The target is the proteic killer suppression protein from Raineyella.

Target sequence: MRAVDKRLERLANDDAARTKQLGAQAARRLLLRINELKSCSSEAELRAGPGNWHPVLHDWPGCLAGRVSGDFRIIVELMNDGEPYWLIKEIGHAYEH

Starting nanobody (VHH), numbered sequentially along the chain: QVQLQESGGGLVQPGGSLRLSCAASGSISGFDEGGWYRQAPGKQREPVAISAEGEPPKYAEPVKGRFTISRDNAQNKVYLQMNSLKPEDTAVYYCWLAPYNSYEVSWGQGTQVTVSS

Co-folded model of the target and the binder:
């Protein structure tokens, strides 16, 4: 699992930063989504588990969105450079319904 | 750890109703997210309904308007009211909860729902 920038990397890996930026409830849900990513190696596997993972066809083609709260989402893409890994592309308000 | 037990499954005719219950036991101090997934024979497990504290519930398209998720925070329970059941609703239904005192989701063992005439 990797992130496209240091802000997202910090949100993915730093409990205090998550809580400060998102509040306790959203930070906890984000950690659940991150743990789901760590345990899944395919889109089918991820979508079969919790987190309401689903495609984001218009704004994020080729990506999946996981629920955090309200319109707040984590957006990921499955990369495959020999081994599959999840790339975190956004954590924030997604433009999808 | 937290243990989940589903109940309320069974055999019902098309157009009938069932109410599924999911009870949590063990070391639980409340839960945030909870929901229902289902798995039909030979198919992947799929989401049915999701409840999260402070949020409106979400439903999969095939069940919208027929199924209602609800929760009892005092008893750590999640329910699924299933109305206007169809043969395609036949599956094992699994509940899951995200307890506040855990960073992992807990899953139930499943309850069979069979819709057949």

All structures and effects described here are computed by structure prediction, and none is measured.

The first mutant is A98W, in CDR3, where the alanine only grazes target R28 and L32. It underperforms the parent, here the starting nanobody, in silico. No reliable pose emerges, so there are no new contacts to read; the broad indole ring may simply fit this spot poorly.

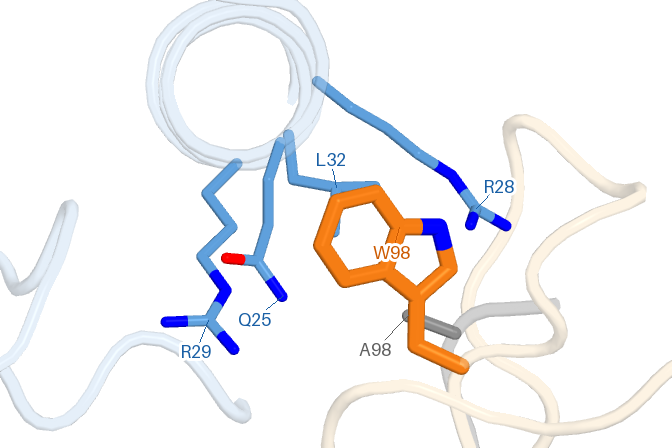
A98W near target Q25, R28, R29 and L32, with the old side chain gray, the new one orange and target residues blue. Throughout, dashed lines are the polar contacts of just the one model drawn; some don't hold up in repeat predictions, and the text doesn't count them.

E33Y+N101S changes both CDR1 and CDR3. E33 lies against target R29 and forms a salt bridge with target R33, while N101 just reaches target R28. The pair is predicted to impair binding and is dropped. The mutant cannot be placed on the target with confidence. Losing an acid beside arginines is a plausible cause, though the two mutations are not separated here.

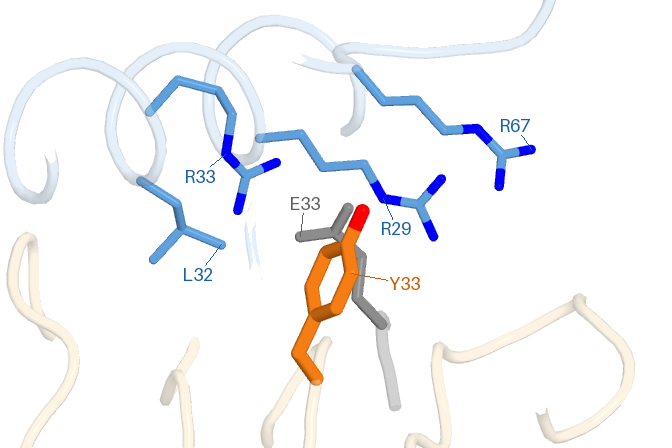
E33Y with target R29, L32, R33 and R67.

P56Q replaces a CDR2 proline that has marginal contact with target R67. Predicted binding is about the same, and the parent stays. The glutamine finds no lasting partner, and binder I50 loses its contact with target N52. Position 56 probably lies too far out to contribute much.

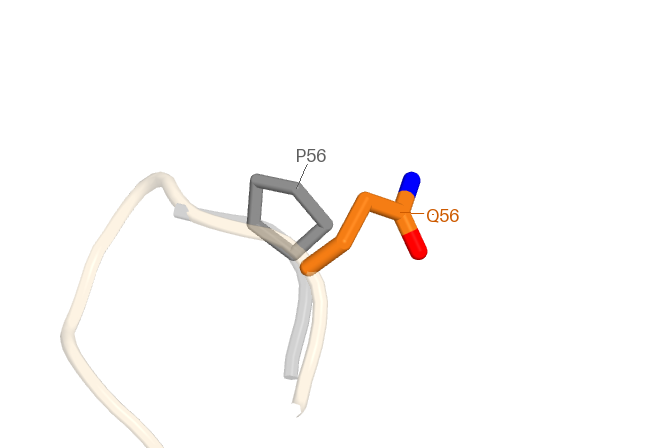
P56Q, with no target residue near enough to be drawn.

E104D shortens a CDR3 acid that brushes target L32. The mutant ties with the parent in silico and is not kept. Aspartate makes the same faint contact, which suggests that the length of this side chain matters little.

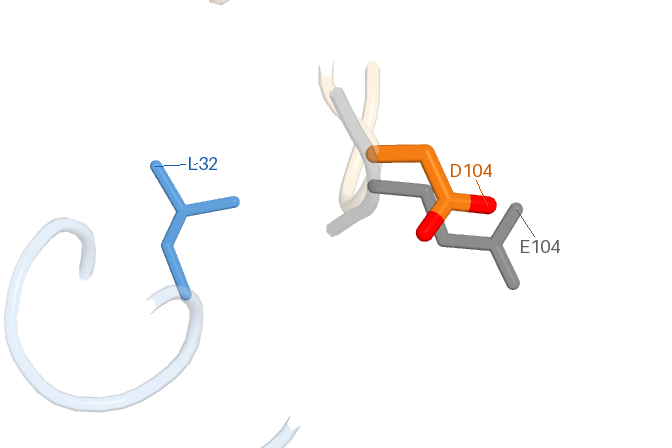
E104D beside target L32.

E33V takes away only the CDR1 glutamate that rests on target R29 and pairs with target R33. This mutation is predicted to impair binding, so E33 stays. The resulting pose is uncertain. Valine, like tyrosine before it, has no charge to offer the arginines, and the carboxylate is likely what counts at this position.

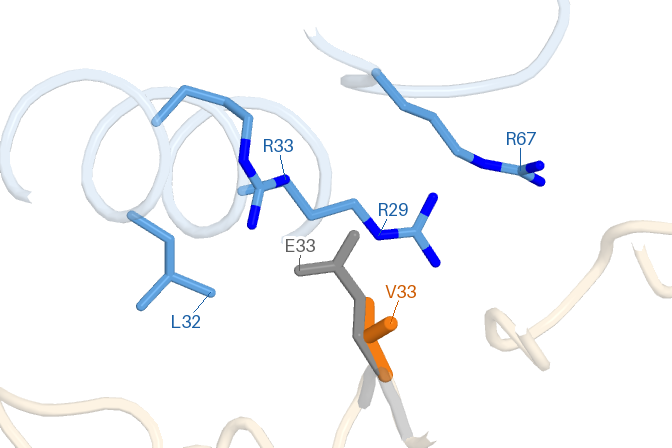
E33V laid onto the parent's pose, with target R29, L32, R33 and R67.

A52Y+Y103R enlarges a CDR2 alanine that scarcely reaches target R29 and R67. It also replaces a CDR3 tyrosine that lies on target L31 and has a backbone hydrogen bond to target N35. The mutant outperforms the parent in silico, and both mutations carry forward.

Y52 now packs against target R29 and R67. R103 keeps the tyrosine's contacts and adds a salt bridge to target D15, although it comes near the like charge of target R18. Binder A98 also gains a backbone hydrogen bond to target R28. An aromatic ring is a good partner for the long, flat-ended arginine side chain, and the new ion pair could help too, but neither mutation can be credited alone.

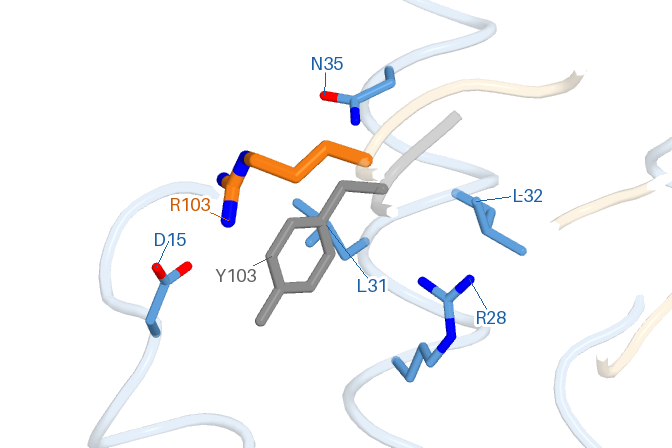
Y103R with target D15, R28, L31, L32 and N35.

A98Y alters the CDR3 alanine, which in this parent touches target L32 and bonds through its backbone to target R28. The mutation is predicted to improve binding and joins the parent. The ring lies against target L32 and P50, and the tyrosine hydrogen-bonds to target E36. Elsewhere, binder E33 gains packing and a salt bridge with target R29, and binder E53 gains a backbone hydrogen bond to target Q25. Binder D32 stops packing against target R29, and binder R103 is no longer close to target R18. Tyrosine probably suits the site because it covers a nonpolar patch and presents a hydroxyl to the acid at its edge, a geometry that tryptophan does not share.

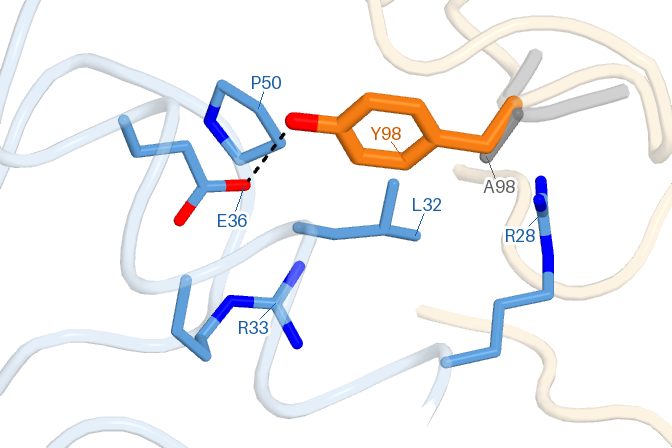
A98Y among target R28, L32, R33, E36 and P50.

E53D trims a CDR2 residue whose backbone hydrogen-bonds to target Q25 and R29. The prediction hardly moves, and E53 is retained. Aspartate keeps those bonds, and binder D32 settles against target R29 again. Because the bonds come from the main chain, a shorter acid presumably serves equally well.

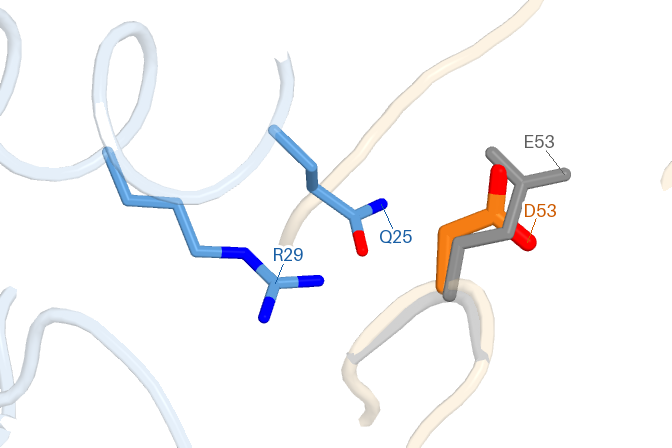
E53D next to target Q25 and R29.

Y98W exchanges the tyrosine that covers target L32 and P50 and bonds to target E36 for a larger aromatic. In silico it underperforms the parent by a wide margin and is discarded. No dependable pose is found. Tryptophan has now fared worse than both alanine and tyrosine here, which suggests that shape and the placement of the polar group matter more than aromatic bulk.

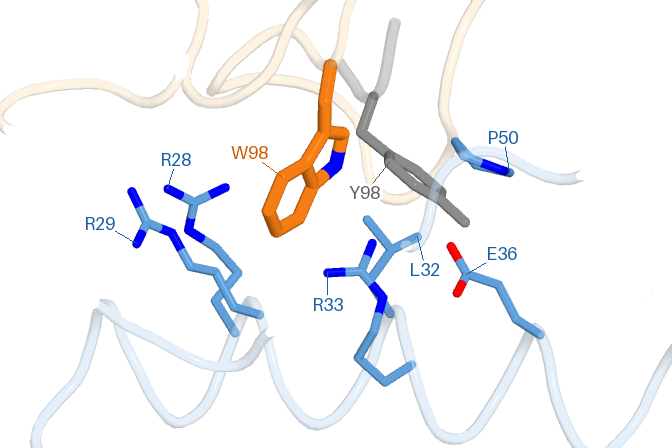
Y98W with target R28, R29, L32, R33, E36 and P50.

R103W replaces the CDR3 arginine, whose only steady contact in this parent is with target L31; its earlier salt bridge to target D15 is no longer seen. Predicted binding is essentially unchanged, so R103 remains. The indole spreads over target R28, L31 and L32. The contacts do not explain why this wider coverage brings no gain.

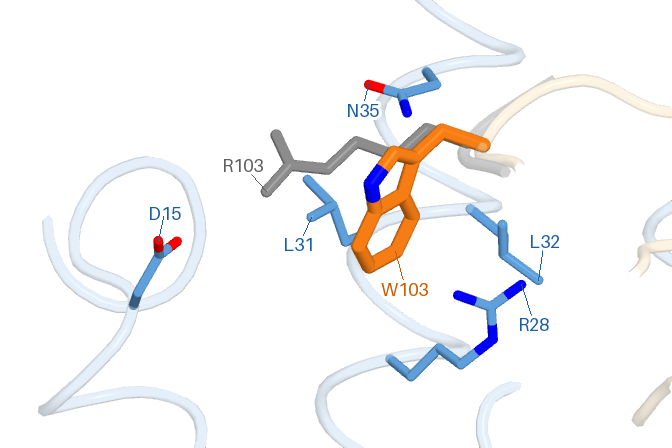
R103W with target D15, R28, L31, L32 and N35.

E33D+Y100F combines two conservative mutations. E33 lies along target R29 and forms salt bridges with it and with target R33, while Y100 in CDR3 meets target R28 through packing and a backbone hydrogen bond. Together they are predicted to impair binding, and neither is kept.

D33 holds only the salt bridge to target R29, and F100 makes little contact with target R28. Binder D32 gives up its salt bridge to target R29 to pair and pack with target R28. The shorter acid may be unable to span target R29 and R33, but the looser contact at binder position 100 could equally be responsible.

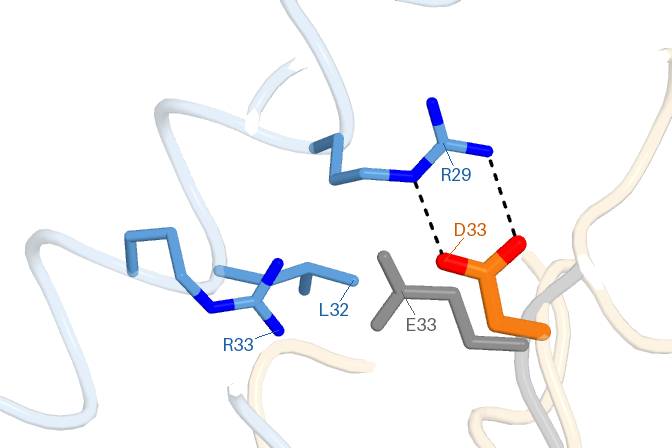
E33D facing target R29, L32 and R33.

D32L puts a hydrophobic side chain in place of the CDR1 aspartate that pairs with target R29. The mutant underperforms in silico, leaving the parent as it is. Leucine lies against target R28 and R29, and binder P99 loses its backbone hydrogen bond to target R28. Nonpolar contact with the arginines apparently does not repay the lost polar interactions.

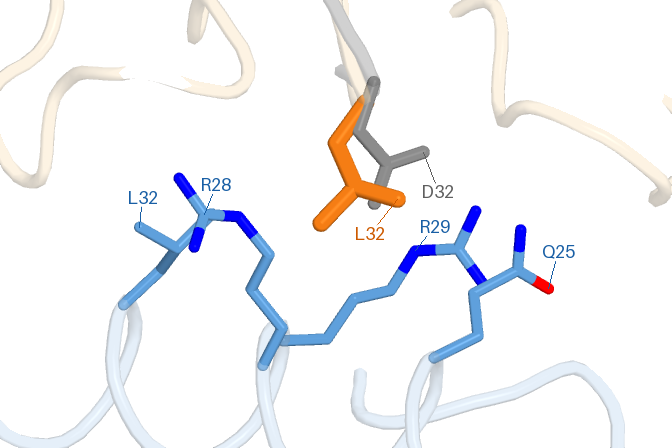
D32L near target Q25, R28, R29 and L32.

K58Y changes a CDR2 lysine that sits close to the positive charges of target R67 and R73. It is predicted to improve binding, and the mutant becomes the parent. The tyrosine rests against target N52, and the like charges no longer meet. Relief of repulsion and the new packing probably both contribute, though this one substitution cannot tell them apart.

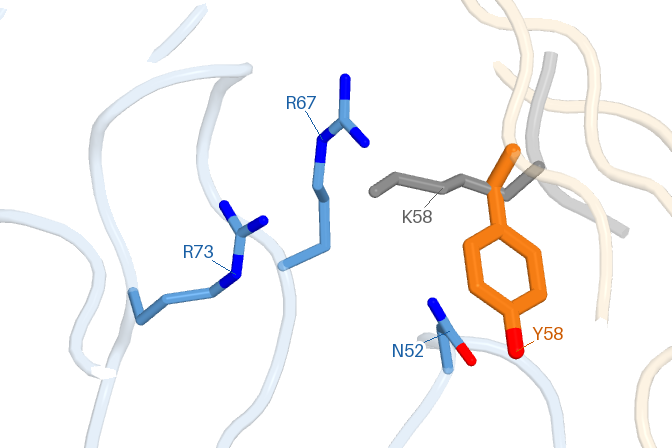
K58Y with target N52, R67 and R73.

E53H+S102L alters two residues that hydrogen-bond through their backbones: E53 in CDR2 to target Q25 and R29, and S102 in CDR3 to target R28. This combination underperforms the parent in silico and is set aside. H53 keeps only the bond to target R29, and L102 has no stable contact. Binder P99 also loses its bond to target R28, while binder D32 gains packing against target R29. Side chains influence how a loop lies, so either mutation may have moved main-chain groups away from their partners.

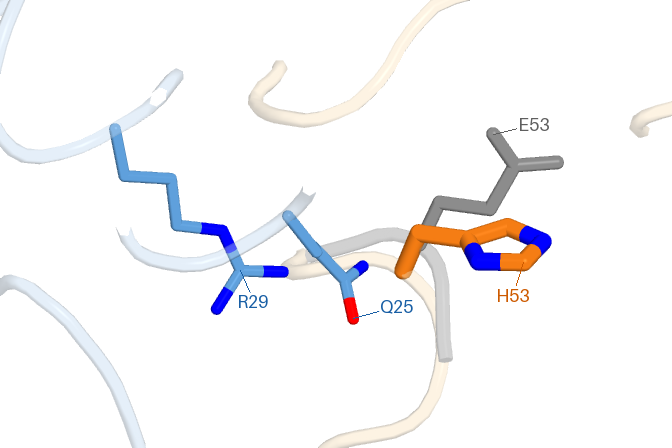
E53H beside target Q25 and R29.

D32N+Y98R neutralizes the aspartate paired with target R29 and puts a positive charge where tyrosine meets target L32, P50 and E36. The pair is predicted to impair binding severely and is not carried forward. With no trustworthy pose, the contacts offer no explanation. Both mutations make the binder more positive, which is likely unfavorable against so many arginines.

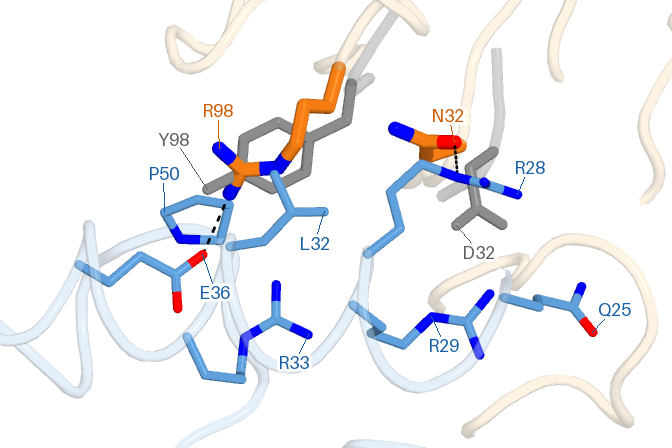
D32N+Y98R with target Q25, R28, R29, L32, R33, E36 and P50.

Y98R alone leaves binder D32 intact and replaces the same tyrosine over target L32, P50 and E36. It greatly underperforms in silico, so Y98 stays, and D32N is not needed to produce a large loss. The arginine touches target L32 and forms a salt bridge with target E36, but it loses target P50 and lies near target R33. Binder D32 gains a salt bridge to target R28, and binder E33 no longer packs against target R29. The missing ring contact and the neighboring like charge probably outweigh the new ion pairs.

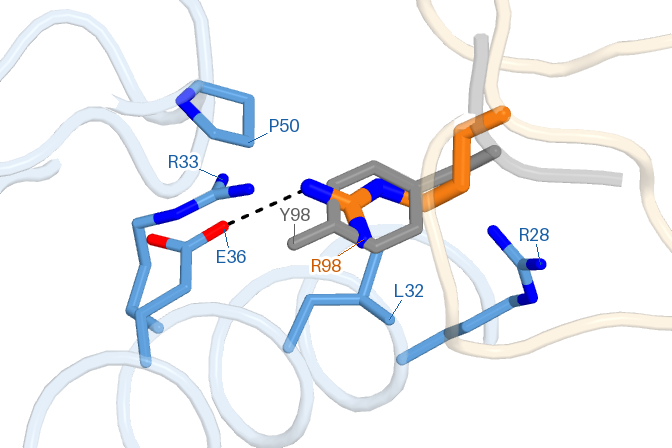
Y98R among target R28, L32, R33, E36 and P50.

D32L+P99G replaces the acid that pairs with target R29 and the CDR3 proline whose backbone bonds to target R28. The prediction is for impaired binding, and the parent is unchanged. L32 of the binder contacts target Q25, R28 and R29 and makes a backbone hydrogen bond to target R29, while G99 has no consistent partner. Backbone bonds from binder E53 to target Q25 and from binder S102 to target R28 disappear. Glycine may loosen the loop, but D32L was unfavorable by itself in an earlier parent, so the share due to P99G is unknown.

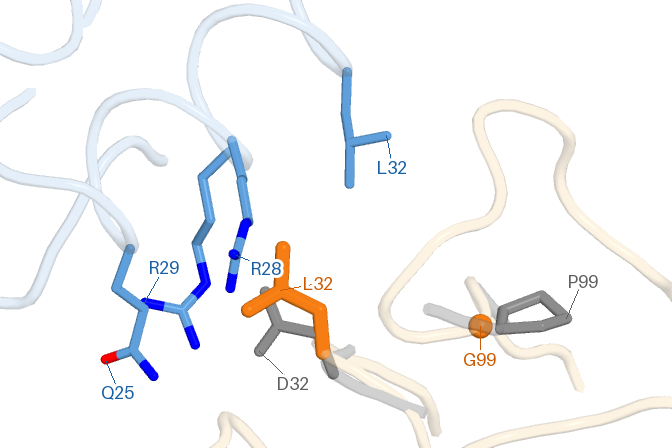
D32L+P99G near target Q25, R28, R29 and L32.

R103W is tried again in the parent that carries Y58, where the arginine still leans on target L31. The two perform about equally in silico, and the arginine is kept. Tryptophan again covers target R28, L31 and L32, and binder D32 adds packing against target R29. The position seems to accept quite different large side chains, with no reward for the extra contact.

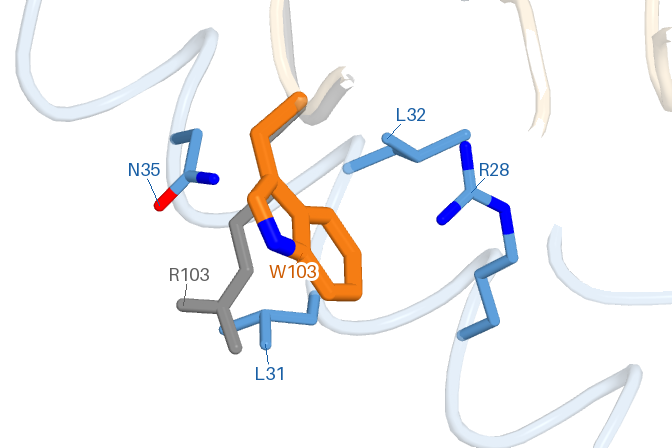
R103W with target R28, L31, L32 and N35.

The best design overall is A52Y+K58Y+A98Y+Y103R. It is predicted to bind far better than the starting nanobody, with moderate confidence in the modelled interface.

Final sequence: QVQLQESGGGLVQPGGSLRLSCAASGSISGFDEGGWYRQAPGKQREPVAISYEGEPPYYAEPVKGRFTISRDNAQNKVYLQMNSLKPEDTAVYYCWLYPYNSREVSWGQGTQVTVSS

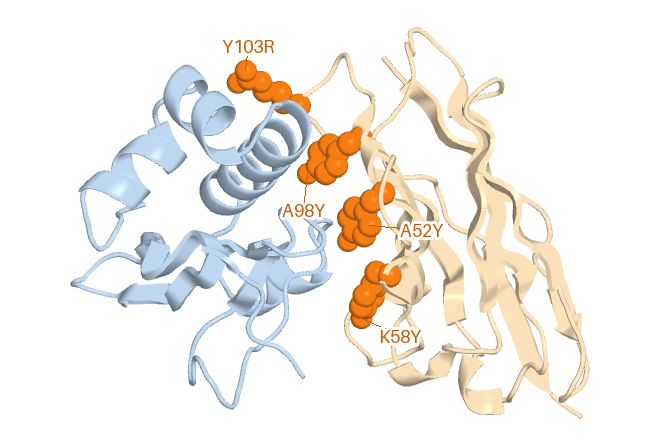
The final complex, with the target pale blue, the binder pale orange and the side chains of A52Y+K58Y+A98Y+Y103R as orange spheres.

The predictions favor a binder that meets this target's arginines with acids and tyrosines. Binder D32, E33 and E55 all form salt bridges with target R29, with E33 also reaching target R33 and E55 reaching target R67. Tyrosine is preferred to lysine at binder position 58, beside target N52 and R67. Binder Y52 lies against target R29 and R67, although its benefit is seen only together with Y103R.

On the nonpolar patch at target L32 and P50, the predictions favor tyrosine at binder position 98, where it can also hydrogen-bond to target E36. Binder Y37, W96, V105 and W107 complete the packing around target P50, and framework Q44 and R45 bond to the target backbone nearby, but none of these is varied. Binder P99, Y100 and S102 hold target R28, largely through the main chain, and binder E53 uses its backbone to hold target Q25 and R29. There is latitude in the binder for either acid at 53 and 104, for glutamine at 56, and for arginine or tryptophan at 103.

The predictions disfavor tryptophan or arginine at binder position 98, loss of the acids at 32 and 33, and positive charge close to target R33, R67 or R73. Mutants that lose backbone bonds to target R28 from binder P99 or S102 also fare worse, though always with other changes alongside. Added hydrophobic contact alone is no assurance of better predicted binding.